# Variants of a minibinder against a DUF3291 domain-containing protein

The target is a DUF3291 domain-containing protein from Nocardiopsaceae.

Target sequence: MQSLDQRQRVPAARSSSHHPRRARDHGPALRGGSPVLVEARTVRGDRRFLGAFAAALRERARSGPGHLGEVHFSDEGDHIHMVALWRSPVDLRSFVEEAHPDVLALRARSGAFPEVERVLWWSTAGAPVSREEAGERARRLREHGPGPRAFTLASPVPAPA

Starting binder sequence: SIELLKSINLQDIANIRVDKDFKEMLTEEIDKAIYKIFILLKKKAKEAVKLDSEEEKEKAKEKIVKKIAKEAEKKGVDTKEFLNFVAFFF

Structure prediction before any mutation:
Amino acid sequence: MQSLDQRQRVPAARSSSHHPRRARDHGPALRGGSPVLVEARTVRGDRRFLGAFAAALRERARSGPGHLGEVHFSDEGDHIHMVALWRSPVDLRSFVEEAHPDVLALRARSGAFPEVERVLWWSTAGAPVSREEAGERARRLREHGPGPRAFTLASPVPAPA
Amino acid sequence: SIELLKSINLQDIANIRVDKDFKEMLTEEIDKAIYKIFILLKKKAKEAVKLDSEEEKEKAKEKIVKKIAKEAEKKGVDTKEFLNFVAFFF
Repeated sequence: MQSLDQRQRVPAARSSSHHPRRARDHGPALRGGSPVLVEARTVRGDRRFLGAFAAALRERARSGPGHLGEVHFSDEGDHIHMVALWRSPVDLRSFVEEAHPDVLALRARSGAFPEVERVLWWSTAGAPVSREEAGERARRLREHGPGPRAFTLASPVPAPA
Repeated sequence: SIELLKSINLQDIANIRVDKDFKEMLTEEIDKAIYKIFILLKKKAKEAVKLDSEEEKEKAKEKIVKKIAKEAEKKGVDTKEFLNFVAFFF
């Protein structure tokens, strides 16, 4: 597993050794089985500027405390899907708050705020995360509202014991 | 969009950290208005989390939503744009 940045974070993995290469040294490497917060995000906005906005968020996340890596990224022009791994909702909240200037820059260039849809769930370090699972979690959140299997930062669920 | 506000945990809204440096980064008057309405939302959420019962908190959410909508209308802020701003934090 790889990385996008920062911290810490998920792929416990790794074990390995040692270390993988993303914005390094996010603290001790995660062991398999440790809880990991999965964030799946869909962002819709002006196709002229959305790519640069996504790039800014990815760069900021790479150095962010608690960021454990990026699992998926897909730029489809007028919307972007991504899946990232975080140590905790607190770390993700800090990232979101620090990314505010990127949102304002997109607003200034495009005349509109992006539409952001985020779903969170707990997984374990080393477990695979697929784009299909992210879609299922997002659908669950939309259809049933927040709960233990799919939530947002508005109703965070504690890490499992 | 209105549904987003009703699903939000009041404590989490109250706890969003927005410092004065973000305010100073705002250049457009409409964005300053959005920021002021967001600060009002945080203030109202902070007051509501102190209520004794879940029934009272739910009634407070409804009043907060109505107040925010009225302030957005008063300041000429598109409610959808305000809610997109808020949704980024969650």

All structures here are computed, and each change in binding is a model's assessment of the variant's interface, not a measurement.

## The C-terminus and helix 2

Carrying F90Q, the binder is predicted to bind far better than the starting design. Its terminal Phe90 lies against target Leu153 and Ala154; glutamine gives up that packing but keeps the main-chain hydrogen bond to Leu153. Meanwhile binder Asp12 gains a hydrogen bond to target Thr152, and binder Asn15 meets Ala154, so removing the ring may let helix 2 settle against this target loop. This variant becomes the parent.

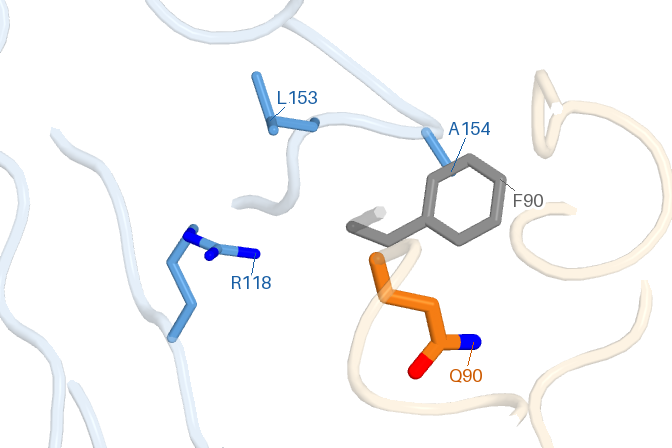
F90Q beside target Arg118, Leu153 and Ala154, with the old side chain gray, the new one orange and target residues blue. The close-ups each come from a single predicted structure, whose polar contacts are dashed; the discussion ignores those that don't recur across predictions.

If D12H is introduced, the target is expected to find the binder a far looser partner. Asp12 touches target Pro146 and hydrogen-bonds to Thr152 and Ser155. Histidine instead bonds to target Arg93 and rests on Leu153 and Ala154 in a shifted pose. The new contacts apparently cannot replace a carboxylate suited to the loop's hydroxyl groups.

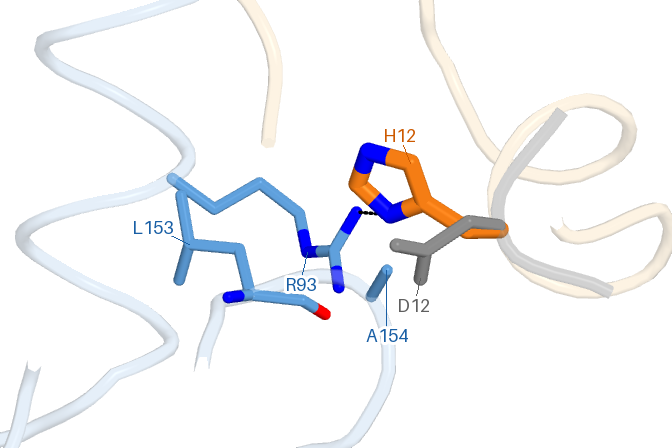
D12H with target Arg93, Leu153 and Ala154, the old binder overlaid on the new pose.

## Helix 3 and the preceding loop

With F22D, predicted affinity falls steeply. The Phe22 ring in helix 3 covers His100 and Leu104 on the target's helix. Aspartate hydrogen-bonds to His100 but leaves Leu104, and binder Asp19 loses its own bond to His100. A small charged group is probably a poor cover for this partly nonpolar surface.

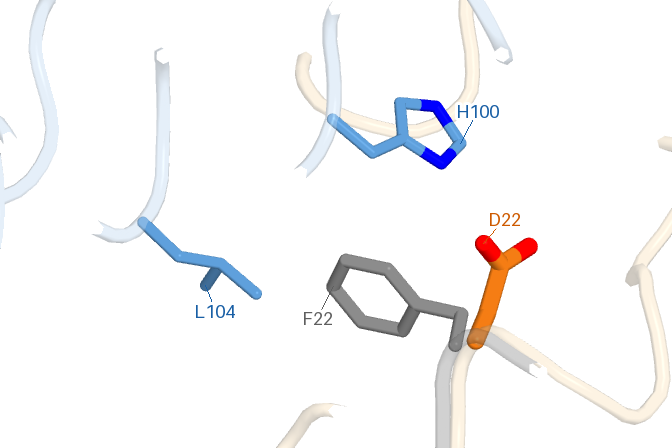
F22D with target His100 and Leu104.

The variant carrying I16L is modelled to bind worse than the parent. Loop residue Ile16 only grazes target Ala154, whereas leucine sits firmly against it. However, binder Asp12 loses its hold on target Thr152, suggesting that the closer fit disturbs a more useful interaction nearby.

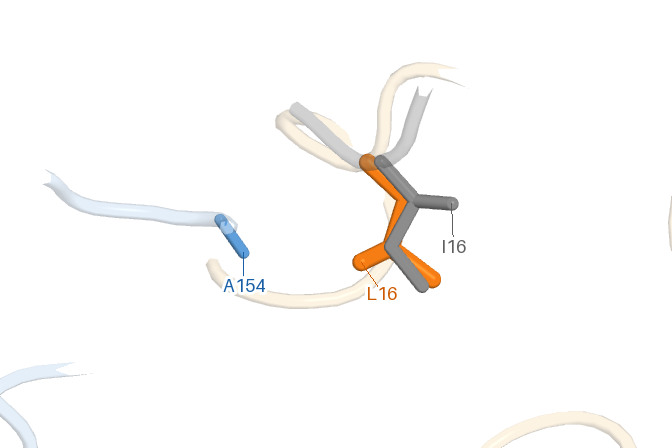
I16L next to target Ala154.

## Helix 6 against the target's helix

If F89Y is built into the parent, the predicted result is a looser complex. Phe89 contacts target His100; tyrosine keeps that contact, adds a hydrogen bond to it and reaches target Val96, while binder Phe88 loses touch with His100. The contacts do not readily explain the loss, though burying a hydroxyl can cost more than its bond repays.

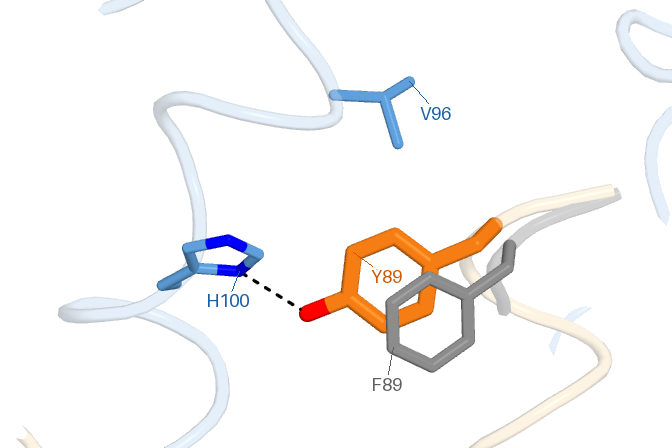
F89Y with target Val96 and His100.

The mutation F85D sends computed affinity sharply down. Phe85 lies against target Phe113. Aspartate still touches that ring and adds a hydrogen bond to target His100, but it puts a charge where two aromatic side chains meet, probably at a high desolvation cost. Binder Asp12 also loses its bond to target Thr152.

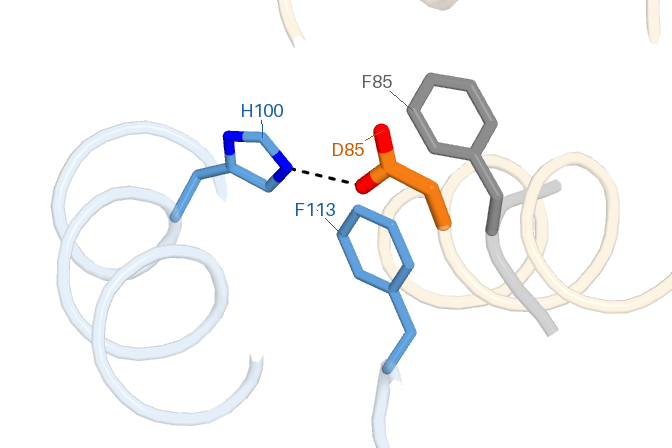
F85D with target His100 and Phe113.

Carrying F88L, the binder is predicted to bind better than the parent. Phe88 touches target Val96, His100 and Val103. Leucine keeps Val103, picks up target Phe113 and hydrogen-bonds to His100 through its backbone. The smaller, still hydrophobic side chain may fit more comfortably between the target's helix and the Phe113 loop. F88L joins F90Q in the parent.

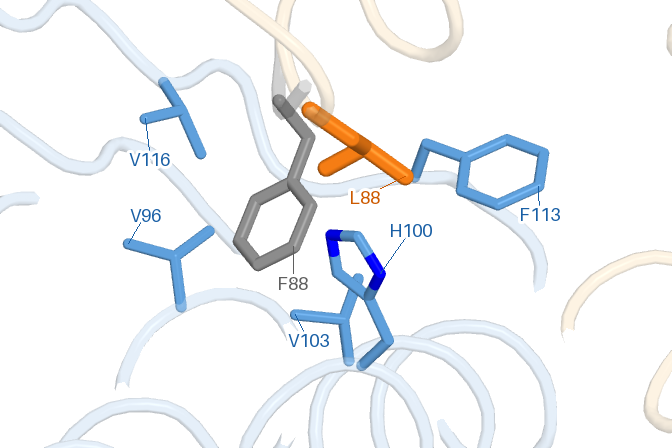
F88L among target Val96, His100, Val103, Phe113 and Val116.

## Around the target's Thr152 loop

If Q90I is added, the target is expected to bind about as tightly as before. Isoleucine preserves the main-chain bond to target Leu153 and adds contact with Thr152. Since polar and aliphatic side chains both serve, the earlier gain here probably comes from shedding the bulky ring rather than from glutamine's amide. The parent keeps Gln90.

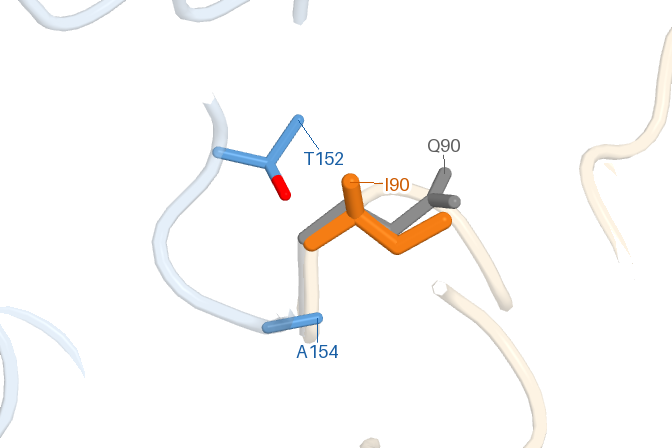
Q90I near target Thr152 and Ala154.

With D12E, modelled affinity holds roughly steady. Glutamate reproduces aspartate's contacts, touching target Pro146 and hydrogen-bonding to Thr152 and Ser155. Set beside the histidine variant, this suggests that the carboxylate matters more than the length of its arm. Asp12 stays.

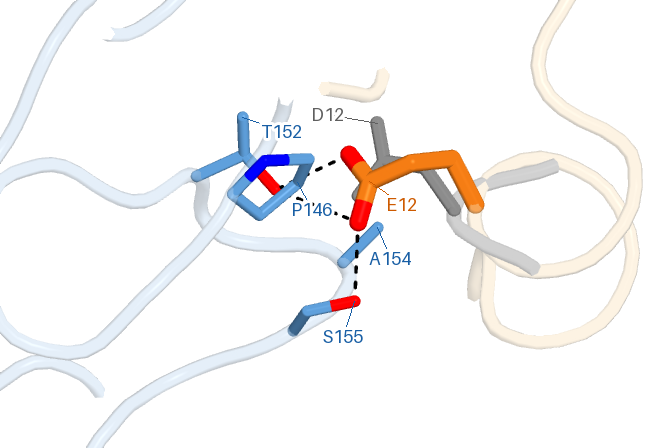
D12E with target Pro146, Thr152, Ala154 and Ser155.

## From the target's Leu104 to its Phe113 loop

Bearing L26N, the binder is predicted to bind far worse than the parent. Leu26, in the loop after helix 3, rests against target Leu104. Asparagine makes no lasting contact, and binder Phe22 loses Leu104 too. The two binder side chains seem to form a shared hydrophobic patch that a polar amide cannot sustain.

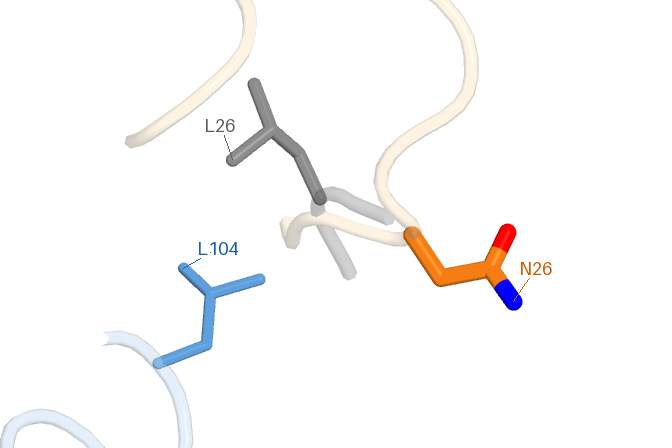
L26N beside target Leu104.

Putting E81I into helix 6 makes the binder a looser partner in the prediction. Glu81 lies along target Ala112 and Phe113 and hydrogen-bonds to the Phe113 backbone. Isoleucine, whose side chain cannot make such a bond, has no persistent contact, and binder Asn84 parts from target Pro114. A polar anchor on this loop appears useful.

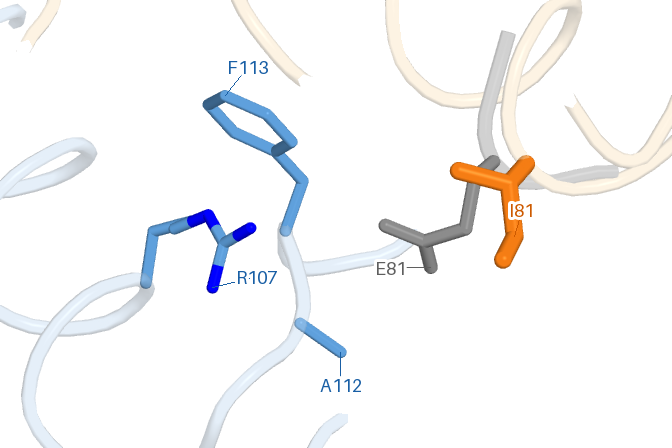
E81I with target Arg107, Ala112 and Phe113.

When the mutation is E81D instead, computed affinity is about unchanged. Aspartate gives up glutamate's packing but retains the bond to the target's Phe113 backbone and forms a salt bridge with target Arg107, which supports a role for the carboxylate. The backbone bond from binder Leu88 to target His100 disappears in both variants at this position, so it is unlikely to explain their difference. The parent retains Glu81.

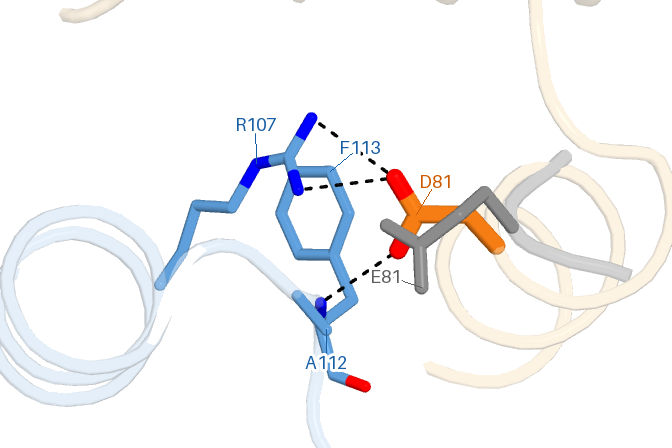
E81D with target Arg107, Ala112 and Phe113.

## The binder's loops and the surface of helix 3

Carrying R17M, the binder is expected to bind much like the parent. Arg17 sits close to target Arg93, a like charge, and methionine removes that pairing while only brushing Arg93. Any repulsion may be weak, or its relief offset by the contacts that binder Asp19 and Leu88 lose with target His100. The mutation is not kept.

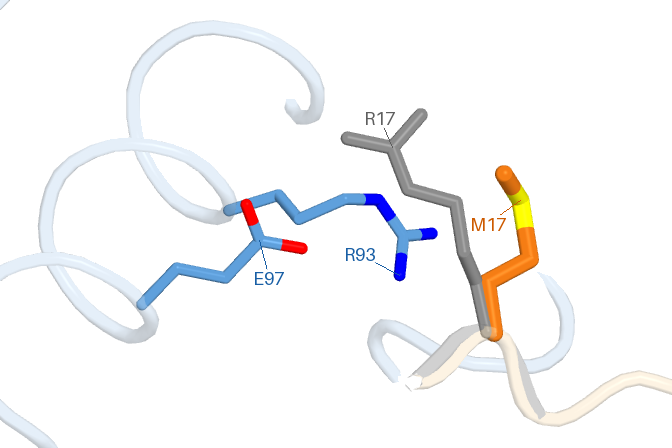
R17M near target Arg93 and Glu97.

If E24K is engineered into helix 3, the modelled complex is about as tight as before. Neither glutamate nor lysine makes steady contact with the target, which probably explains why reversing the charge matters so little. Glu24 stays.

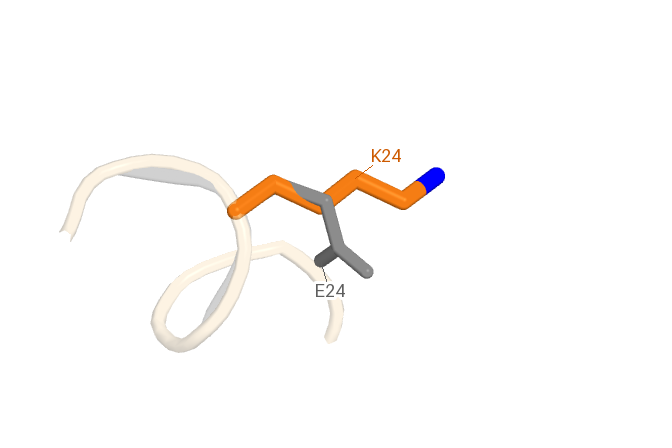
E24K, with no target residue near enough to be drawn.

With N9W, predicted affinity stays about level. Loop residue Asn9 skims target Gly145 and Pro146, while tryptophan spreads across the target from Glu143 to Pro146. The larger footprint brings no evident benefit, for reasons the contacts do not reveal, and the mutation is not adopted.

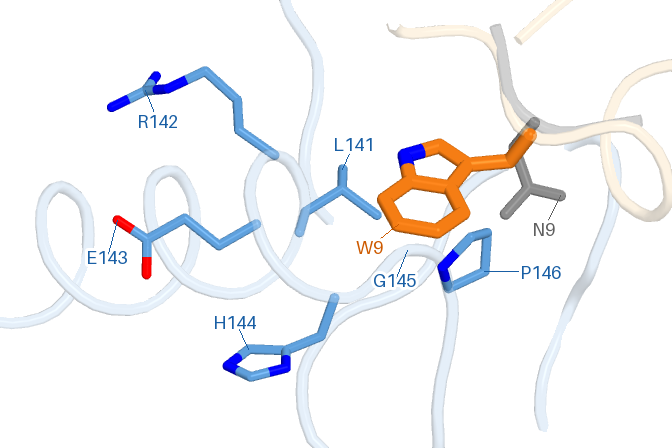
N9W alongside target Leu141, Arg142, Glu143, His144, Gly145 and Pro146.

## The whole interface

The best design carries F90Q and F88L. It is predicted to bind far better than the start, and its interface is modelled with confidence.

Final binder sequence: SIELLKSINLQDIANIRVDKDFKEMLTEEIDKAIYKIFILLKKKAKEAVKLDSEEEKEKAKEKIVKKIAKEAEKKGVDTKEFLNFVALFQ

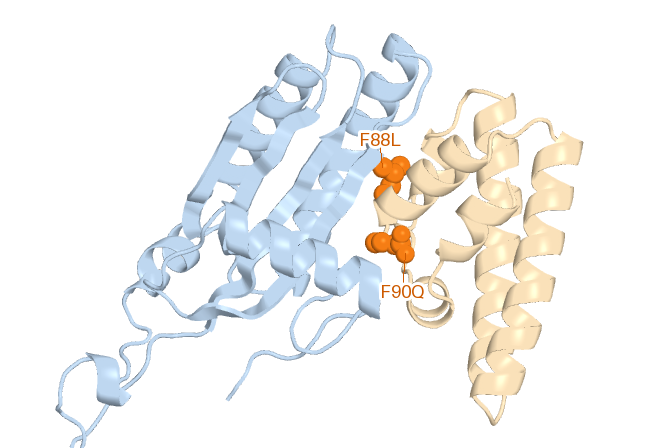
The final complex, with the target pale blue, the binder pale orange and the side chains that differ from the start as orange spheres.

The predictions favor a hydrophobic face over target His100, Val103, Leu104 and Phe113, supplied by binder Phe22, Leu26, Phe85, Leu88 and Phe89. Leucine is preferred to phenylalanine at 88, and phenylalanine to tyrosine at 89. Flanking this face, they favor acidic side chains, either aspartate or glutamate, at binder position 12 for target Thr152 and Ser155, and at 81 for the target's Phe113 backbone. Binder position 90 bonds through its main chain to target Leu153 and does well with glutamine or isoleucine.

The changes to avoid, by these predictions, are small polar or charged replacements at binder positions 22, 26 and 85, loss of either flanking carboxylate, phenylalanine at 90 and leucine at 16. Positions 9, 17 and 24 tolerate the mutations tried without benefit. An added contact or hydrogen bond is not enough to improve predicted binding, so each is best weighed against what it displaces.